Interviewer: What is the target?

Designer: It is a winged helix-turn-helix transcriptional regulator from an unclassified Clostridium, or possibly one domain of it. The binder is a 91-residue helical minibinder.

Interviewer: The target sequence is: MNWKMITCCKMKQVLKLKDFEKLVDVIRELEIKKEITVQEVMKITKKSRTTAWRYMKTLVELGVVEAEGNTNNMTYRIR

The binder starts as: NYEEYLYMAIAELEEGDEEASIVIGDTIDLIEDWAEDIGAAGDVDIQALINSLRALKAEAEGKSPKEQKKIKKKAKKITLKAINRLKRLAA

What is the site like?

Designer: It is rich in positive charge. Target helices contribute K18, D19, R49, T50, T51, W53, R54 and K57, and loops add K16, K46, K47 and S48. The binder meets it with helix 1, helix 2 and the loop between them. Every structure here is a model, and every gain, loss or tie is a computed estimate, with nothing measured. Each variant is compared with the parent sequence, the best design up to that point.

Interviewer: What happens with E12I in helix 1 together with E18Q in the loop?

Designer: The variant ranks worse than the starting design. Both binder glutamates form salt bridges with target R49 in the parent, and neither replacement is charged. Losing that attraction may matter, but the variant has no reliable pose, and the substitutions can't be judged separately.

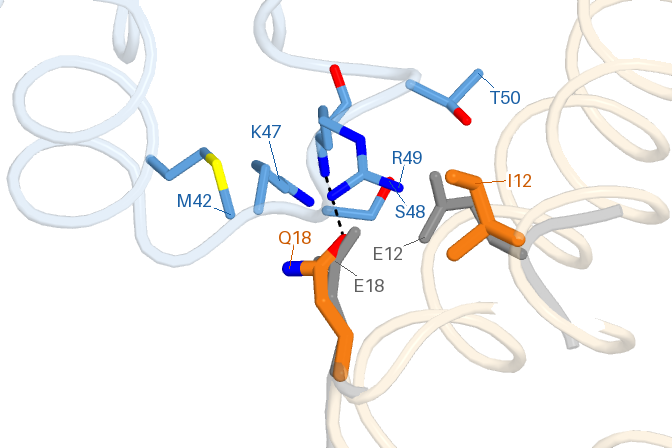
E12I and E18Q near target M42, S48 and R49, with old side chains in gray, new ones in orange and target residues in blue. Each close-up shows one of several predicted models, with close polar atoms joined by dashes; some don't hold up in repeat predictions, and the text doesn't count them.

Interviewer: And E18G on its own?

Designer: That is a large predicted gain, and it becomes the parent sequence. E18 lies against target M42, S48 and R49, with a salt bridge and a backbone hydrogen bond to R49. Glycine keeps none of this. However, binder E12 gains a hydrogen bond to the R49 backbone, Y5 packs against target W53, and M8 trades its packing on target T50 for a hydrogen bond from its own backbone. A smaller, more flexible loop residue may let helix 1 settle better.

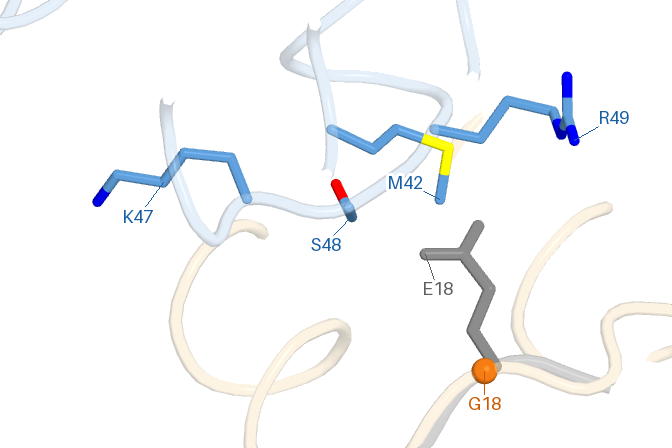
E18G beside target M42, K47, S48 and R49.

Interviewer: What about S52T, in helix 3?

Designer: It ranks level with the parent, which stays. Neither serine nor threonine makes a lasting contact with the target, so the extra methyl group has no evident role in the interface.

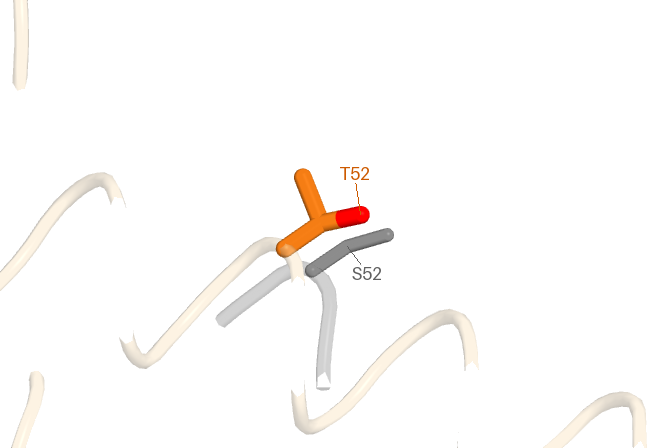
S52T, with no target residue near enough to draw.

Interviewer: How does V23S, in helix 2, fare?

Designer: It scores below the parent. Valine and serine both only graze target S48, but helix 1 reverts: the Y5 contact with W53 and the backbone hydrogen bonds gained with E18G disappear, and M8 packs against T50 again. Perhaps the nonpolar valine helps hold the binder's helices in position.

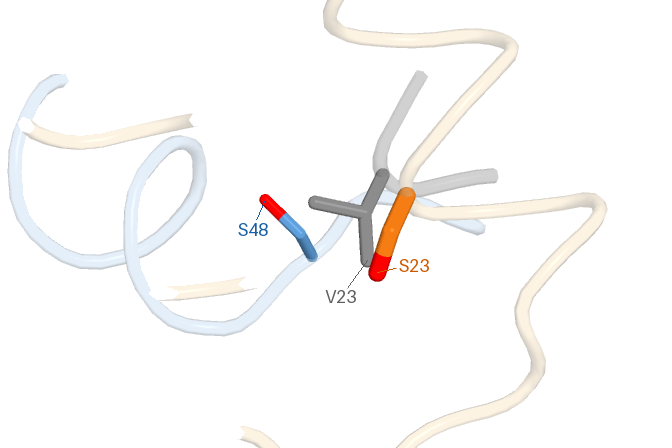
V23S next to target S48.

Interviewer: What does D26E do in the same helix?

Designer: It ranks far lower. Binder D26 forms a salt bridge with target K47 and hydrogen bonds to the S48 backbone and to S48 and T51 themselves. Glutamate keeps the hydrogen bonds but loses the salt bridge, while binder E12 loses its hold on R49 and M8 its hydrogen bond to T50. The charge is unchanged, so the extra methylene probably upsets a close fit.

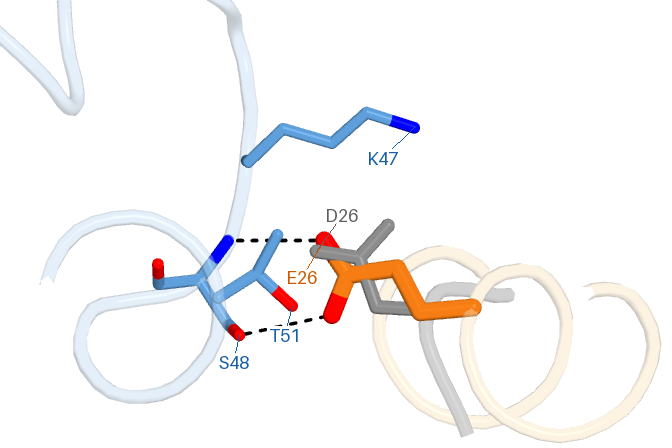
D26E among target K47, S48 and T51.

Interviewer: And the opposite exchange in helix 1, E12D?

Designer: It underperforms in silico by a wide margin. In the parent, E12 rests against target R49 and hydrogen bonds to the backbones of R49 and T50, as well as to the T50 side chain. Aspartate keeps only the side-chain bond, and binder Y5 leaves W53. The shorter acid seems unable to reach the backbone.

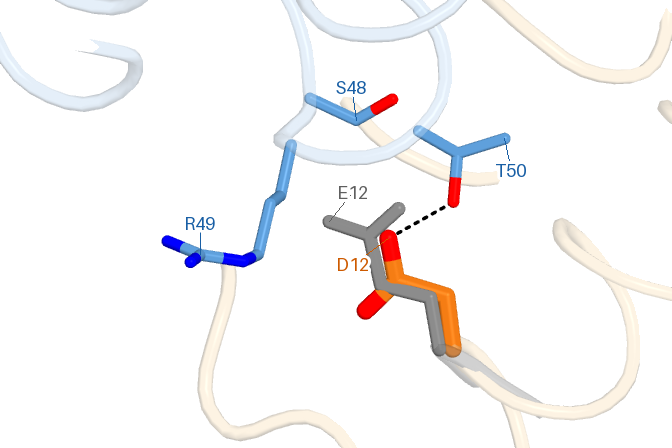
E12D facing target S48, R49 and T50.

Interviewer: What comes of L30I, in helix 2?

Designer: There is no real change in rank, so leucine stays. It packs against target R54, whereas isoleucine only brushes T50 and R54. That packing appears to contribute little.

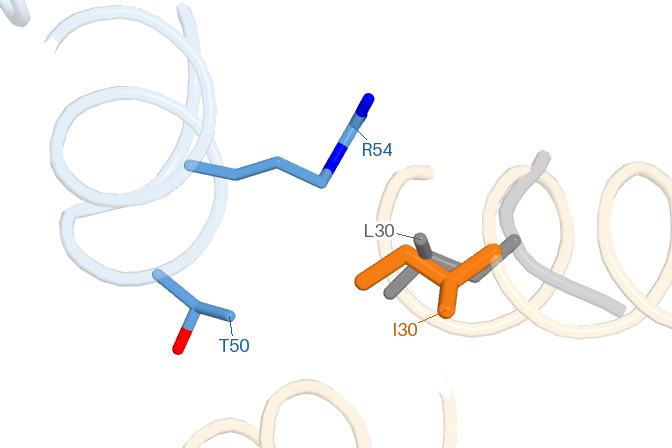
L30I near target T50 and R54.

Interviewer: How about A9N, in helix 1?

Designer: It scores about even with the parent and isn't kept. Asparagine, like alanine, makes only glancing contact with target T50. Binder M8 swaps its hydrogen bond to T50 for packing, and Y5 and E12 lose their packing on W53 and R49. These shifts either cancel or matter little.

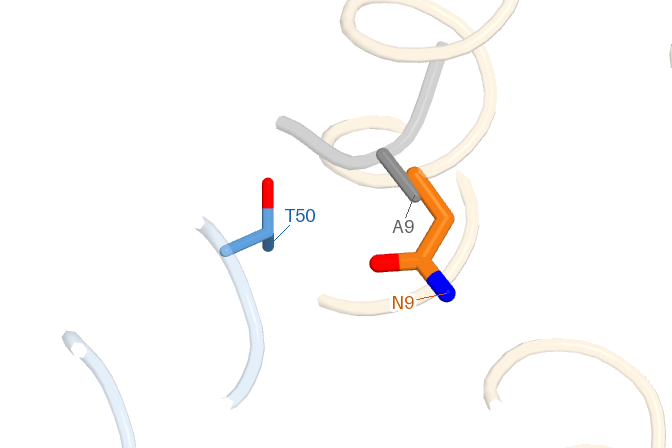
A9N beside target T50.

Interviewer: What if Y2K and E12V are combined in that helix?

Designer: The result is a large predicted loss, with no dependable pose. In the parent, binder Y2 just skims target K16, while E12 is hydrogen bonded to R49 and T50. A valine side chain can't make those bonds, and lysine adds positive charge near a basic site. E12D makes position 12 the likelier cause, though this pair doesn't isolate it.

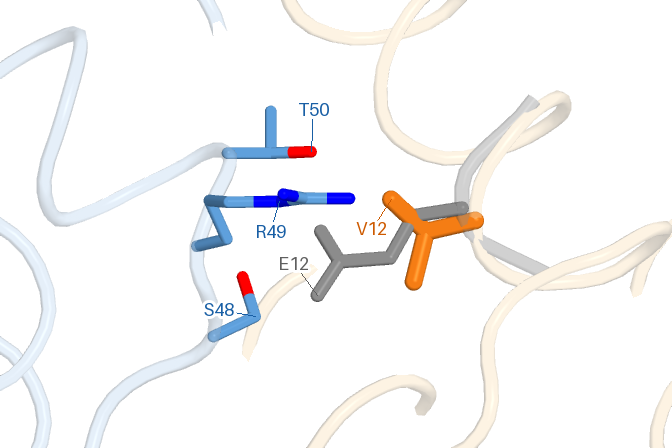
E12V near target S48, R49 and T50.

Interviewer: What about E36A, farther along helix 2?

Designer: It ranks lower. Binder E36 forms a salt bridge with target K16, and alanine makes no stable contact. The hydrogen bond from M8 to T50 also goes. The charge pair seems useful even though binder D37 also pairs with K16 in the parent.

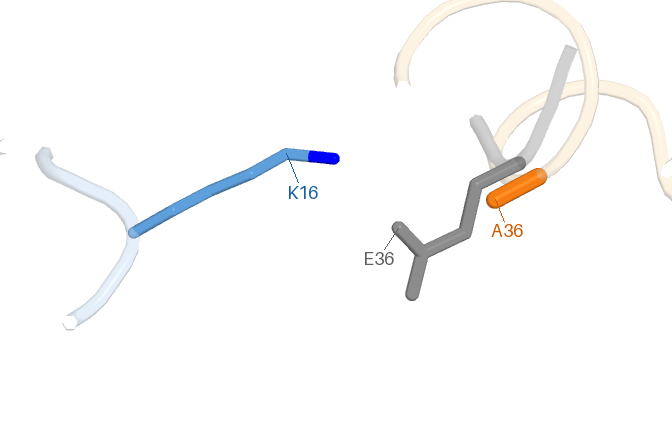
E36A opposite target K16.

Interviewer: And I22D, early in that helix?

Designer: This variant scores far below the parent. Isoleucine packs against target K47 and S48, and with aspartate the complex can't be placed with confidence. An acid might seem suited to a neighbouring lysine, but much of a lysine side chain is hydrocarbon, and this spot probably needs nonpolar packing.

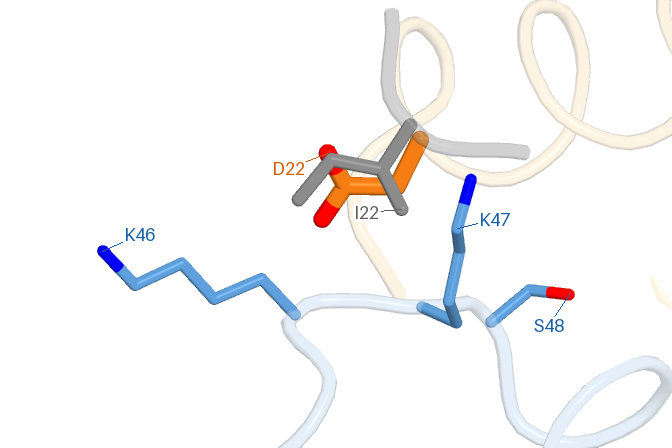
I22D by target K46, K47 and S48.

Interviewer: How does V23N compare?

Designer: It ranks much worse than the parent. Asparagine grazes target S48 just as valine does, and binder M8 exchanges its hydrogen bond to T50 for packing. Those contacts don't explain so large a drop. As with serine, a polar residue may disturb the binder's own packing.

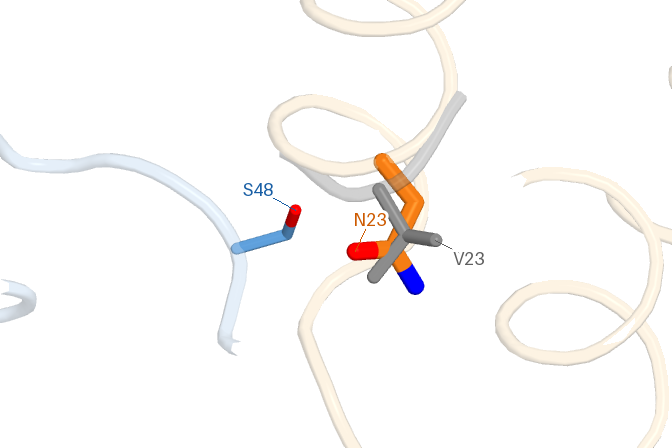
V23N alongside target S48.

Interviewer: What does A9L do?

Designer: It outperforms the parent in silico and is carried forward with E18G. Leucine packs against target T50, which alanine hardly reaches. Binder M8 also packs there in place of its hydrogen bond, while L30 loses its packing on R54. Since asparagine is neutral here, the gain plausibly comes from a larger nonpolar side chain covering the threonine.

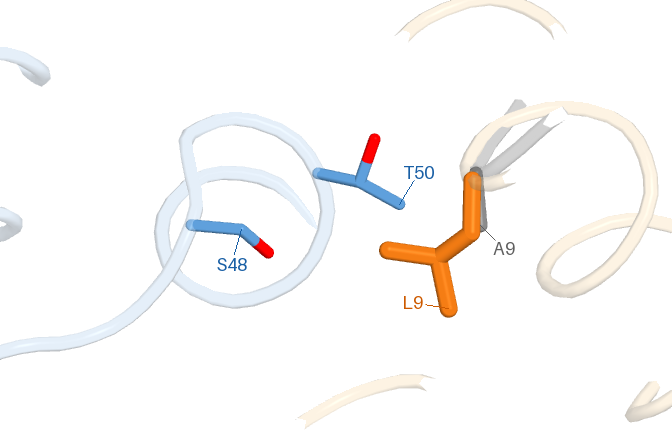
A9L near target S48 and T50.

Interviewer: What about N84K, in helix 4?

Designer: The ranking is essentially unchanged, and asparagine stays. Neither residue has a persistent target contact, so the added charge is presumably too remote to matter.

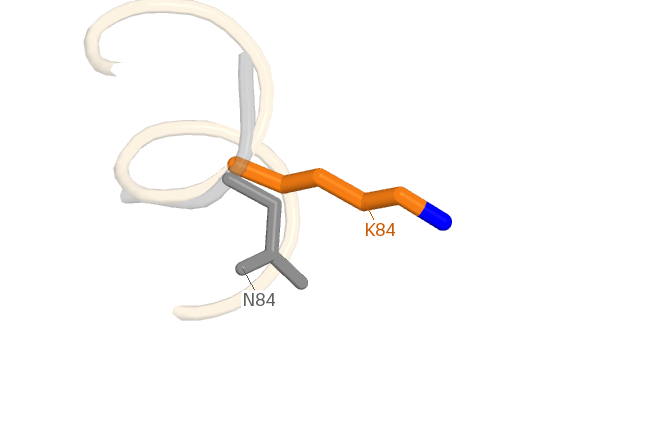
N84K, with no target residue within drawing range.

Interviewer: And E4K in helix 1 with A75V in helix 4?

Designer: The pair scores above the parent, and both substitutions enter the parent sequence. E4 has no regular target contact, and K4 sits near target K57, a like charge that should repel it. Position 75 stays off the interface with either residue. Elsewhere, binder E12 gains packing on target S48, and E15 forms a salt bridge with R49. These may account for the gain, but neither substitution can be credited alone.

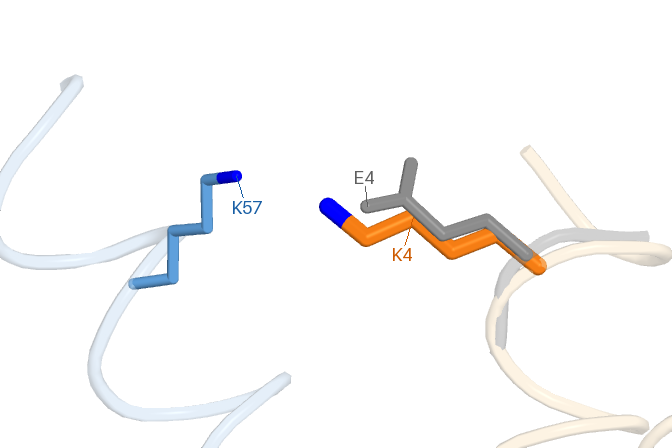
E4K near target K57.

Interviewer: What happens when Y5D accompanies I22D?

Designer: The variant underperforms heavily in silico. Binder Y5 packs against target R54, and aspartate replaces that with a salt bridge. D22 gives up the packing on K47 and S48 and only brushes K46, while binder K4 no longer sits near K57. I22D alone is a large predicted loss on an earlier parent, so it could explain this result. The new salt bridge doesn't rescue it, and the effect of Y5D itself remains unknown.

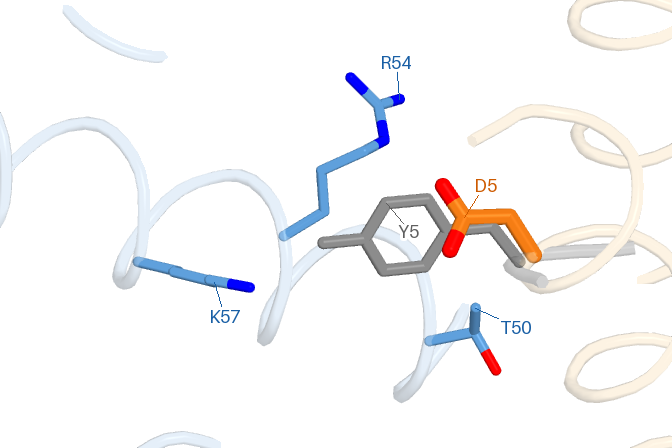
Y5D near target T50, R54 and K57.

Interviewer: How does V23R fare?

Designer: It is a predicted loss. Arginine makes the same faint contact with target S48 as valine, so the contacts offer no explanation. Serine, asparagine and arginine differ widely in size but are all more polar than valine, which fits a need for a nonpolar residue here.

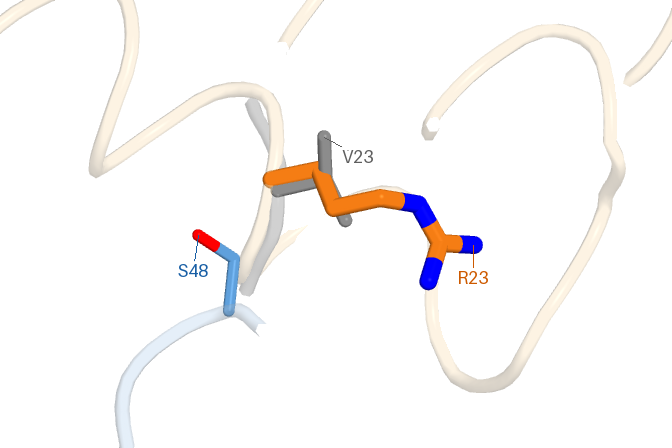
V23R close to target S48.

Interviewer: What about K4R together with D26G?

Designer: That ranks far worse than the parent. R4 makes no consistent contact, ending the like-charge approach to target K57. G26 loses the salt bridge to K47 and the hydrogen bonds to S48 and T51, leaving a faint touch on T51. Binder D29 gains a salt bridge with target K18 and L30 packs against R54, without making up the difference. Losing D26 is the likely cause, although K4R is never tried alone.

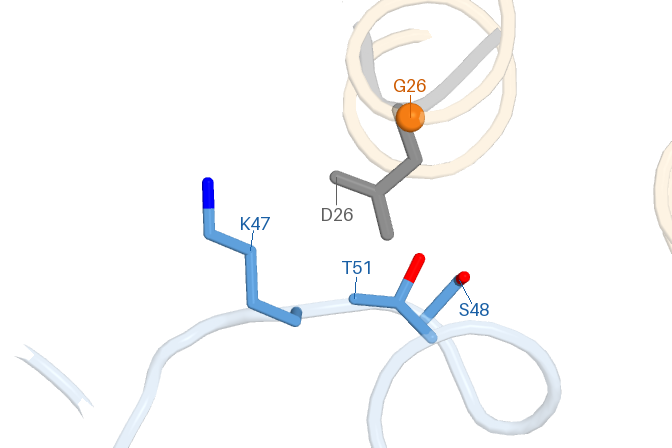
D26G near target K47, S48 and T51.

Interviewer: And D26P?

Designer: It scores well below the parent, a large drop, and yields no trustworthy pose. Proline lacks the carboxylate that engages target K47, S48 and T51, and it may also distort helix 2.

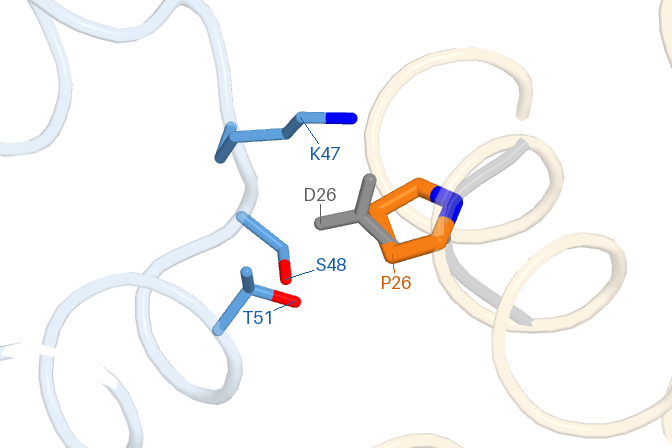
D26P laid onto the parent's pose, with target K47, S48 and T51.

Interviewer: Which design comes out best overall?

Designer: The one carrying E4K, A9L, E18G and A75V. It ranks far higher than the start and has a confidently predicted interface, though whether it really binds is unknown.

Its sequence is: NYEKYLYMLIAELEEGDGEASIVIGDTIDLIEDWAEDIGAAGDVDIQALINSLRALKAEAEGKSPKEQKKIKKKVKKITLKAINRLKRLAA

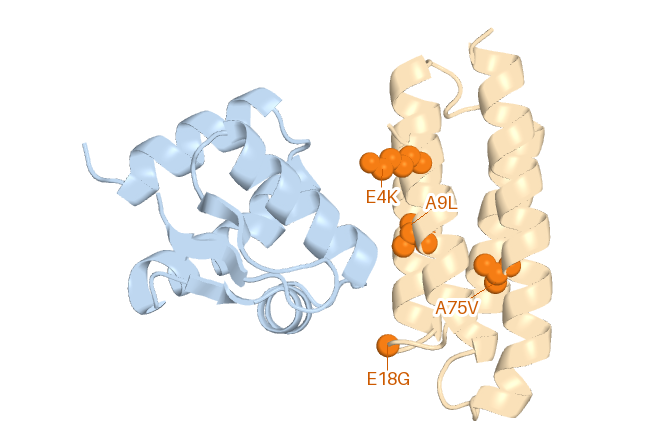
The whole final complex, with the target in pale blue, the binder in pale orange and side chains that differ from the start as orange spheres.

Interviewer: So what does this target want from a binder?

Designer: The predictions favor acids of the right length around the target's stretch from K47 to T51. Binder position 12 suits glutamate, which reaches the R49 and T50 backbone, and position 26 suits aspartate, which engages K47, S48 and T51. Nonpolar residues complete that core, with I22 against K47 and S48, L9 against T50, and V23 perhaps supporting the fold. Glycine is favored over glutamate at loop position 18.

Around the core, the models favor keeping E36 paired with target K16. Binder E15 and D17 also pair with R49, D29 with K47, D33 with K18 and D37 with K16, while Y5 and M8 cover R54, T50 and W53, though none of these is tested alone.

The predictions argue against changing the length of the acid at 12 or 26, removing either acid, putting aspartate at 22, or making 23 polar. Even on this basic surface, they favor a negative charge only where its shape fits.